# Substitutions in a minibinder against a DUF4411 domain-containing protein

The target is a DUF4411 domain-containing protein.

Target sequence: MPSQPVFLLDANAFIESAKRYYAFSIAPGYWDGLIFHAQKGPVRSIDRVKTEIDKGKDDLKIWVDTNFQEWFESTNQQDVIDAYGRVMTWALGQPQYTAFAKAEFAKAADGWLIAHALAKRYVVVSDEYYDPNIRRRIKIPNVCRAIGVSYLNTFEMLHALHVQLTLPSQ

Starting binder sequence: DEDEDEAEAVMEFVKWLLKFIGYAGKEMLRAIKDFVKQMIREIKDDGGDDEVSKEIIDALRALLKRVEDLIKKQ

Computed backbone of the complex, before any changes:
């Protein structure tokens, strides 16, 4: 029985999207698409990503509080906490990464996002690129491949959700 | 002040580890142990003789002792 995947947005699917790829003034359809599909069920994020957005104190925070507040799922669930332990055990044990990169990863929402997706069998959404040789930063695709969590980028998510960005009709 | 930002990140992570090592199973405790040893080596390899580096190493050694004690209890 195939079910629609749930897409779990990383922080930059909001923050970098608002600054660059899908600025509100350029691509309001991206944001409308997020609301529509969050209401239908296939788009979510996590509380720790919301915390990162809150630091911006900008139009994105206002938009999120107004339109997307309900769709940040709690990471304070035992299955997610157990999965986070698995993610961090892997990360801390990798000789590839510097100790600083490991510390930064532990501070970020990224590990919790991947853990949440692992526990719930969601698909991580991130525009980061896989980099097998990076040492100074632990990237979301690198972890997802190592742990066995499905991931794709925002363009692939929009295709899967059939979101089209068009001129406004009247 | 990139060095100060890195030191703050490390100290925040050490504090986080101290809160959660009581939950950690054997595999995670071993990973933390390896991480702590790695961090001490990296600080020393960078010539970390200053007061900030010494404070971080002291915190890491205290964490290492706690982790080693917990491994023995399991």
């Amino acid at each position: 029985m195939p079910s629609q995947p749930v897409f779990l947005l990383d922080a930059n699917a909001f923050i970098e999207s608002a600054k660059r790829y899908y600025a509100f003034s350029i691509a309001p359809g991206y944001w409308d698409g997020l609301i529509f599909h969050a209401q239908k069920g296939p788009v979510r994020s996590i509380d720790r990503v919301k915390t990162e957005i809150d630091k911006g104190k900008d139009d994105l925070k206002i938009w999120v509080d107004t339109n997307f507040q309900e769709w940040f799922e709690s990471t304070n669930q035992q299955d997610v906490i157990d999965a986070y332990g698995r993610v961090m055990t892997w990360a801390l044990g990798q000789p590839q990464y510097t100790a600083f990169a490991k510390a930064e990863f532990a501070k970020a929402a990224d590990g919790w996002l991947i853990a949440h997706a692992l526990a719930k069998r969601y698909v991580v959404v991130s525009d980061e690129y896989y980099d097998p040789n990076i040492r100074r930063r632990i990237k979301i695709p690198n972890v997802c491949r190592a742990i066995g969590v499905s991931y794709l980028n925002t363009f692939e998510m929009l295709h899967a959700l059939h979101v089209q960005l068009t001129l406004p009709s009247q | 002040d990139e060095d100060e930002d890195e030191a703050e990140a490390v100290m925040e992570f050490v504090k986080w580890l101290l809160k959660f090592i009581g939950y950690a199973g054997k595999e995670m405790l071993r990973a933390i142990k390896d991480f702590v040893k790695q961090m001490i080596r990296e600080i020393k390899d960078d010539g970390g003789d200053d007061e900030v580096s010494k404070e971080i190493i002291d915190a890491l050694r205290a964490l290492l002792k706690r982790v080693e004690d917990l491994i023995k209890k399991q």

All structures and binding effects described here are computed predictions, not experimental measurements.

## Helices 1 and 2 of the binder

Q: In the first trial, what is the expected effect of the binder substitution Gln38Arg?

A: It is expected to diminish binding, so the starting design remains the parent sequence. Gln38, on helix 2, lies against the target's Ala99 and hydrogen-bonds to its Tyr97 backbone and Lys102. With arginine, the binder cannot be placed reliably. A longer, positive side chain may be repelled by that lysine, and it cannot accept a hydrogen bond as glutamine can.

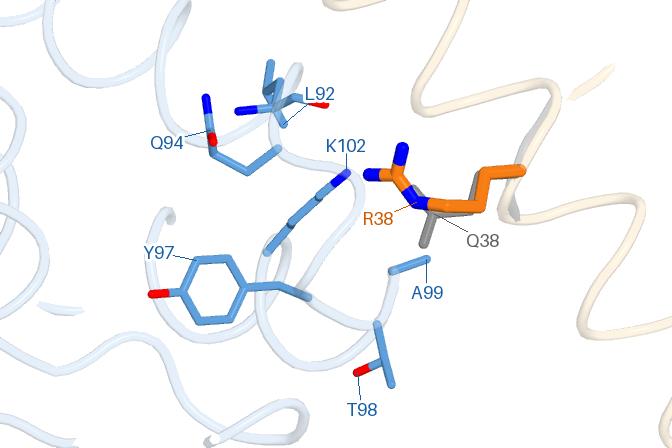
Gln38Arg overlaid on the parent pose, with the old side chain gray, the new one orange, and target residues including Tyr97, Ala99 and Lys102 blue. The close-ups each come from a single predicted structure, whose polar contacts are dashed; the text counts only contacts that most of the models share.

Q: Up, down or flat: how does Phe13Lys affect predicted binding?

A: Down, and the substitution is dropped. Phe13, on helix 1, rests on a hydrophobic patch formed by the target's Met88, Leu92, Ala103 and Ala106. The lysine variant has no dependable bound structure, plausibly because burying a charge in that patch is costly.

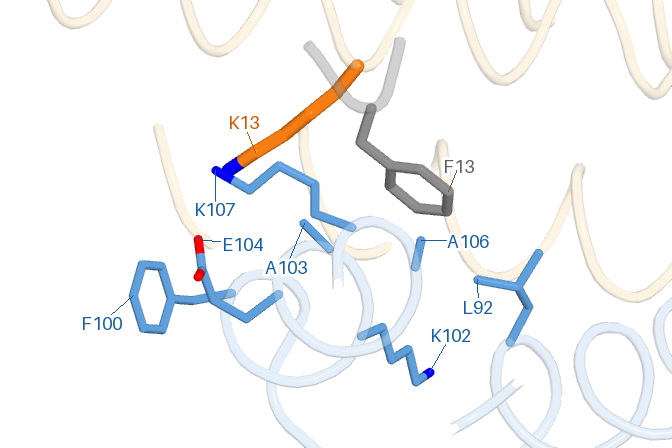
Phe13Lys with target residues including Leu92, Ala103 and Ala106.

Q: Does Gly22Arg leave binding unchanged?

A: No, predicted binding goes up, and this variant becomes the parent sequence. Neither residue at this helix 1 position keeps contact with the target, but the binder's Val10 and Met39 now reach the target's Phe100. Replacing flexible glycine may steady the helix and help indirectly.

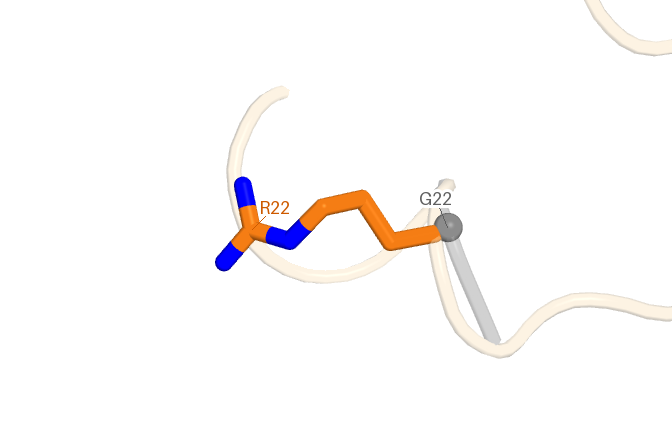
Gly22Arg, with no target residue near enough to draw.

Q: What is Asp34Ser expected to do to binding?

A: It is expected to enhance binding and is carried forward. Position 34, on helix 2, makes no lasting contact with the target before or after, so the contacts do not explain the gain.

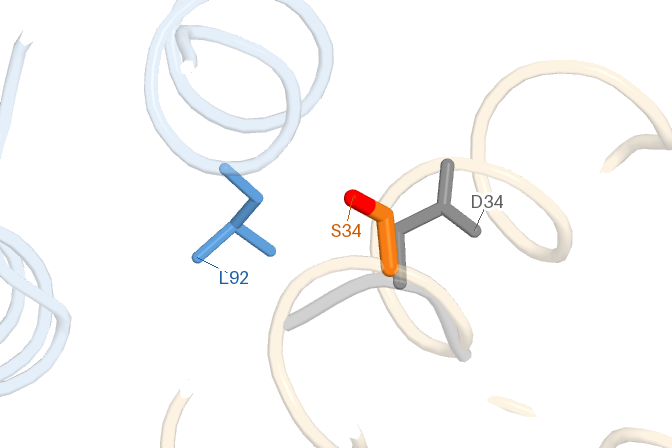
Asp34Ser with the target's Leu92.

## Helix 3 and the hydrophobic patch

Q: Does Lys54Arg send predicted binding up or down, or leave it flat?

A: About flat, so the parent sequence keeps Lys54. The swap preserves a positive charge on helix 3, where neither side chain engages the target. The binder's Glu27 picks up a contact with the target's Thr89, to no evident benefit.

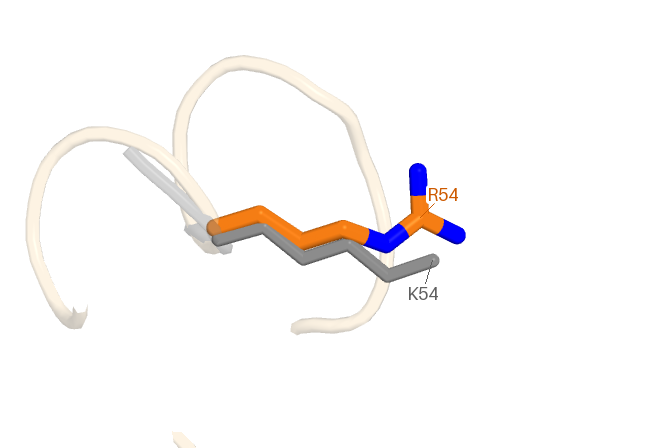
Lys54Arg, with no target residue within drawing range.

Q: Is binding the same after Phe13Leu?

A: No, modelled binding goes down, and Phe13 stays. Leucine still touches the target's Ala103 and Ala106 but loses Met88 and Leu92. Together with the lysine trial, this suggests that the position needs a side chain both hydrophobic and large enough to span the patch.

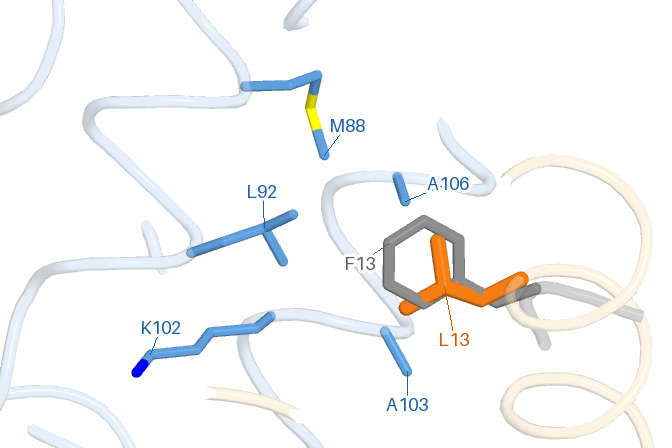
Phe13Leu with target residues including Met88, Leu92, Ala103 and Ala106.

## Around the target's Ala99 and Phe100

Q: What effect on binding is expected from Glu42Ser?

A: It is expected to diminish binding greatly and is not kept. Glu42, on helix 2, sits against the target's Thr98 and Ala99 and hydrogen-bonds to the Ala99 backbone. With serine, no trustworthy bound arrangement emerges. Serine is probably too short to make the same bond.

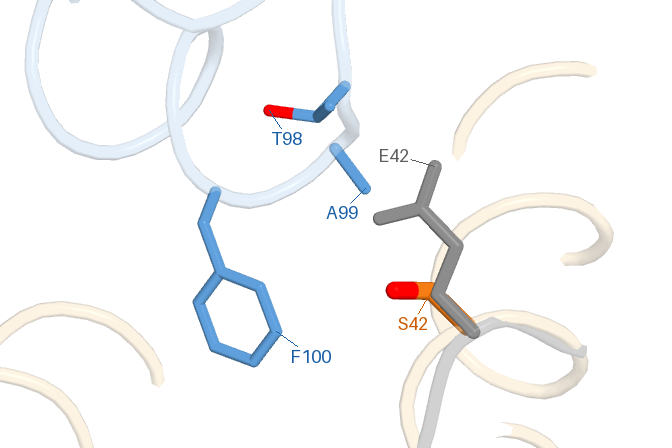
Glu42Ser overlaid on the parent pose, with the target's Thr98, Ala99 and Phe100.

Q: Up, down or flat: where does Glu42Arg take predicted binding?

A: Far down, so Glu42 stays. Again the binder's placement is uncertain, and length alone seems insufficient. The target's Ala99 lies at the start of a helix, where exposed backbone NH groups generally favor an acceptor such as glutamate's carboxylate. Arginine, a positive donor, is likely a poor match.

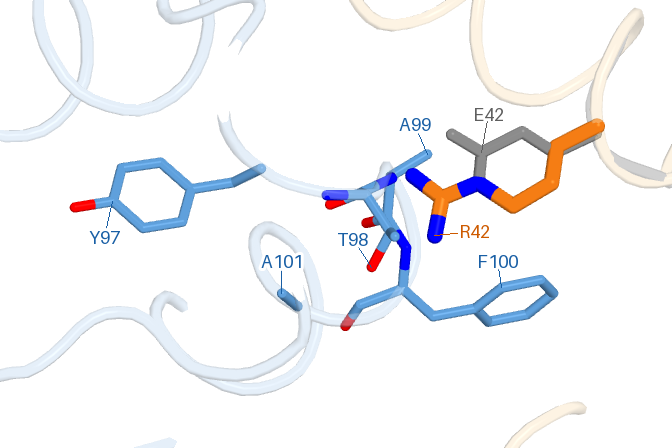
Glu42Arg overlaid on the parent pose, with target residues Tyr97 through Ala101.

Q: Does Ala9Thr leave binding as it is?

A: No, computed binding goes up, and Thr9 joins the parent sequence. Alanine at this helix 1 position only grazes the target's Glu104 and Lys107, whereas threonine nestles against its Phe100, Ala103 and Glu104. The added methyl and hydroxyl groups appear to suit a partly nonpolar, partly polar surface.

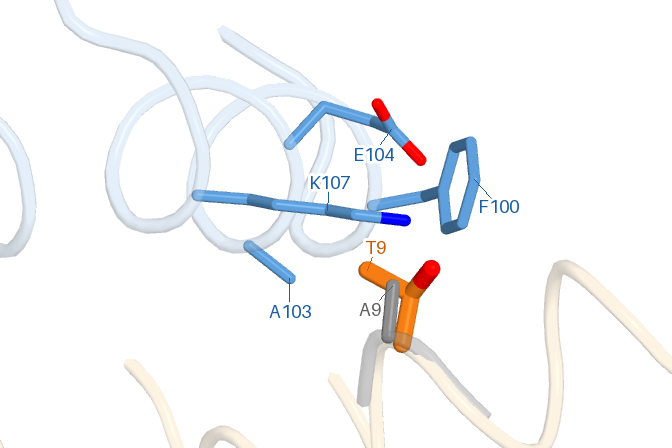
Ala9Thr with the target's Phe100, Ala103, Glu104 and Lys107.

## Outside the contact surface

Q: How is Gly48Val expected to affect binding?

A: It is expected to diminish binding and is set aside. Neither residue in this binder loop holds a contact with the target. One possible explanation is that the loop needs a backbone shape that glycine adopts easily and branched valine does not.

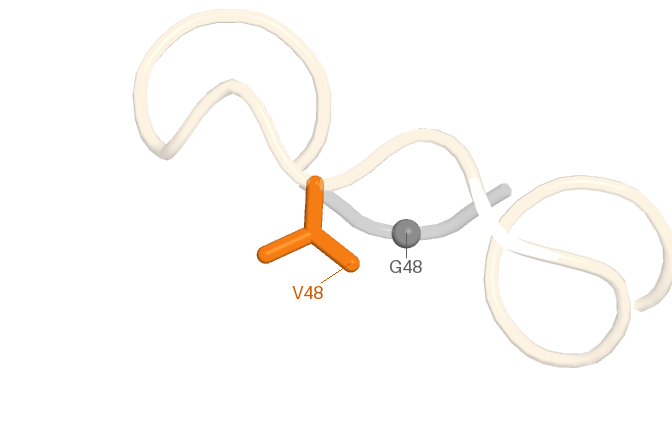
Gly48Val, with no target residue close enough to show.

Q: Is predicted binding up, down or flat with Ile21Ala?

A: Roughly flat, and the parent sequence retains Ile21. This helix 1 position has no stable contact with the target in either form, so trimming it apparently takes little from the interface.

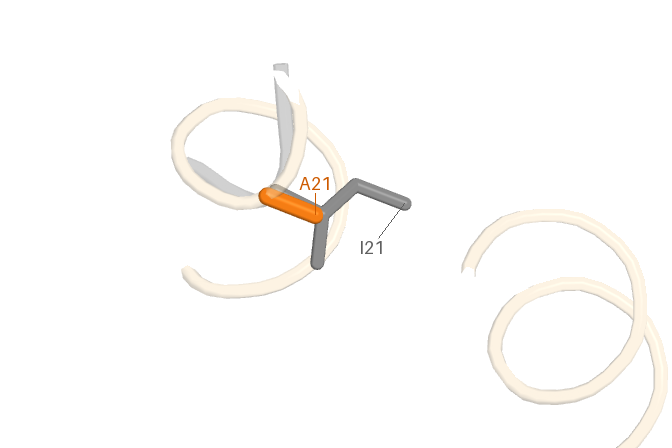
Ile21Ala, with the target too distant to draw.

## Beside the target's Phe100

Q: Does Glu42Thr leave binding unchanged?

A: No, predicted binding goes down, and Glu42 is retained. Threonine touches the target's Phe100 but gives up the contacts with Thr98 and Ala99, including the backbone hydrogen bond. That phenylalanine also gains the binder's Met39 as a partner and loses Thr9. The decline is milder than with serine or arginine, but all these trials point to a need for glutamate's reach and carboxylate.

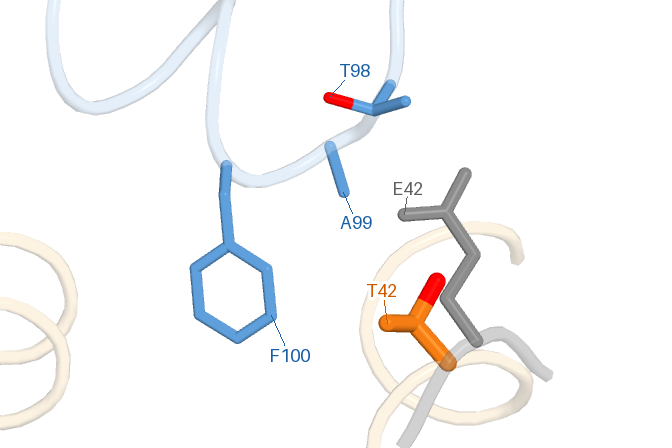
Glu42Thr with the target's Thr98, Ala99 and Phe100.

Q: What is the expected effect of Glu6Ile?

A: It is expected to diminish binding, so the parent sequence stands. Both side chains at this helix 1 position lean on the target's Phe100, but in the variant the binder's Met28 loses touch with the target's Met88 and Thr89. Isoleucine may shift how the binder sits, at a cost elsewhere in the interface.

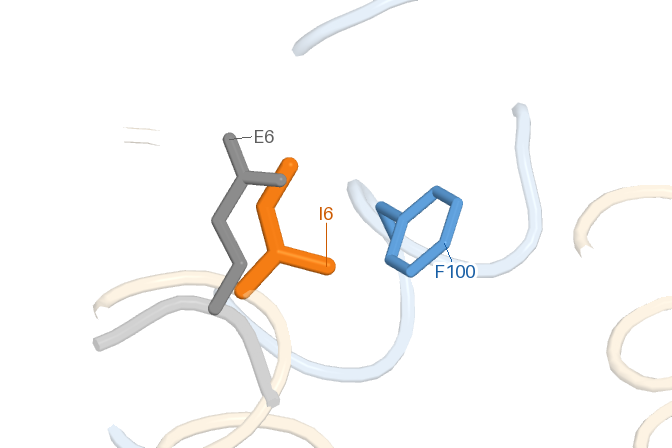
Glu6Ile with the target's Phe100.

## Along helices 2 and 3 of the binder

Q: Up, down or flat: how does modelled binding respond to Met28Val?

A: Sharply down, and Met28 is kept. Methionine extends from helix 2 to the target's Met88, Thr89 and Leu92, while valine merely brushes Thr89. The binder's Ala31 also loses its contact with the target's Leu92. A short, branched side chain seems unable to cover the surface that flexible methionine reaches.

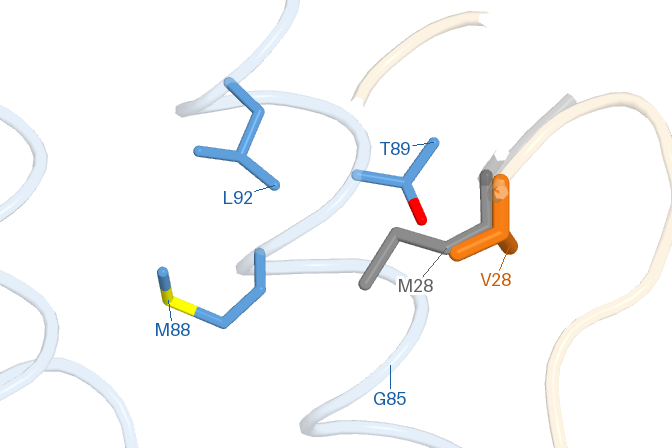
Met28Val with the target's Gly85, Met88, Thr89 and Leu92.

Q: Does binding stay the same with Lys65Ala?

A: Yes, it is predicted to be about unchanged, and the substitution is not adopted. This fits a helix 3 position where neither lysine nor alanine consistently meets the target.

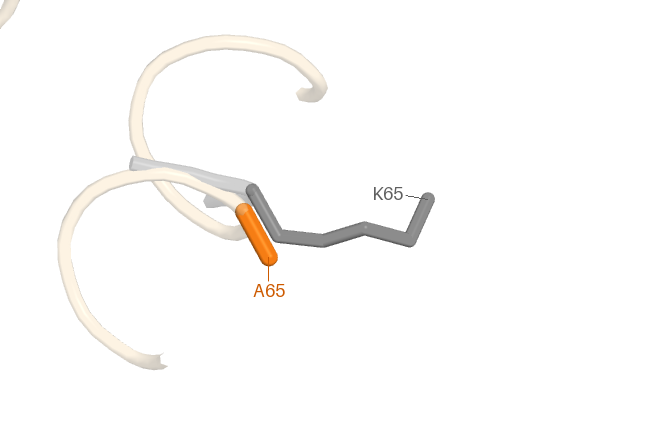
Lys65Ala, with no target residue near enough to appear.

Q: What change in binding is expected from Met39Ala?

A: It is expected to enhance binding, and Ala39 enters the parent sequence. Methionine on helix 2 presses against the target's Ala99, which alanine scarcely reaches, and the binder's Gln38 and Glu42 also stop packing there. In exchange, the binder's Glu6 forms a salt bridge with the target's Arg136, and its Met28 reaches the target's Gly85. Removing bulk may let the binder settle into a better overall fit.

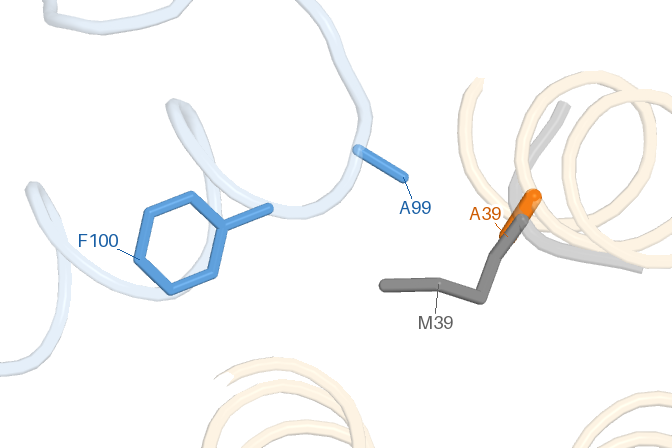
Met39Ala with the target's Ala99 and Phe100.

Q: With Glu27Asp, is computed binding up, down or flat?

A: Essentially flat, so Glu27 remains. Both acidic side chains on helix 2 only skim the target's Thr89. A hydrogen bond between the binder's Thr9 and the target's Glu104 disappears without a clear penalty.

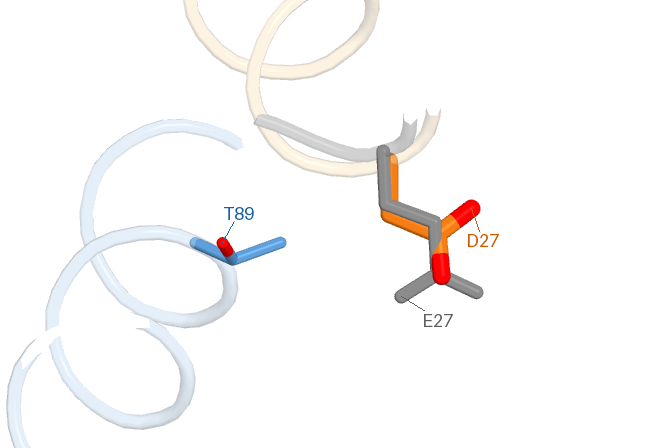
Glu27Asp with the target's Thr89.

## The whole interface

The best design carries Ala9Thr, Gly22Arg, Asp34Ser and Met39Ala. It is predicted to bind far better than the starting design, and its interface is modelled with confidence.

Final binder sequence: DEDEDEAETVMEFVKWLLKFIRYAGKEMLRAIKSFVKQAIREIKDDGGDDEVSKEIIDALRALLKRVEDLIKKQ

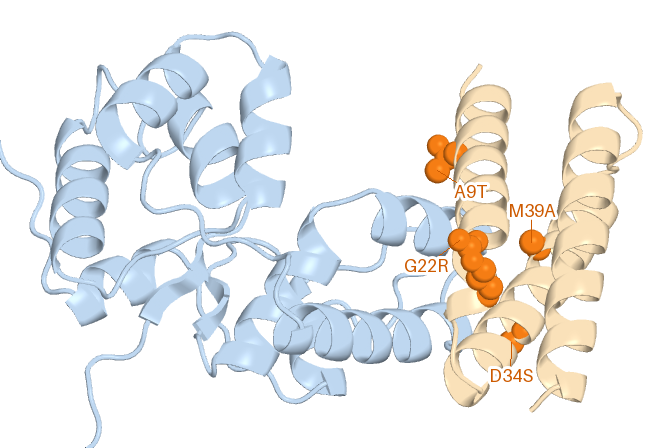
The final complex, with the target pale blue, the binder pale orange, and the side chains that differ from the start as orange spheres.

The predictions favor a binder that covers the target's nonpolar helical surface with side chains of sufficient reach: a large aromatic at position 13 over the target's Leu92, Ala103 and Ala106, and a long, flexible methionine at 28 against its Gly85, Met88 and Thr89. The binder's Val10, Ala31 and Phe35 add packing, although no trial tests them.

Around this core, they favor specific polar residues. The binder's Glu42 bonds to the target's Ala99 backbone, Gln38 to its Tyr97 backbone and Lys102, and Glu6 to its Arg136, while Thr9 fills space beside its Phe100, Ala103 and Glu104. At binder position 39, small alanine is preferred to methionine. Arg22 and Ser34 are also favored, apparently for indirect reasons.

The predictions argue against a positive charge at binder positions 13, 38 or 42, smaller side chains at 13, 28 or 42, isoleucine at 6, and valine in place of the loop's Gly48. The largest predicted losses come from replacing Glu42 or Met28.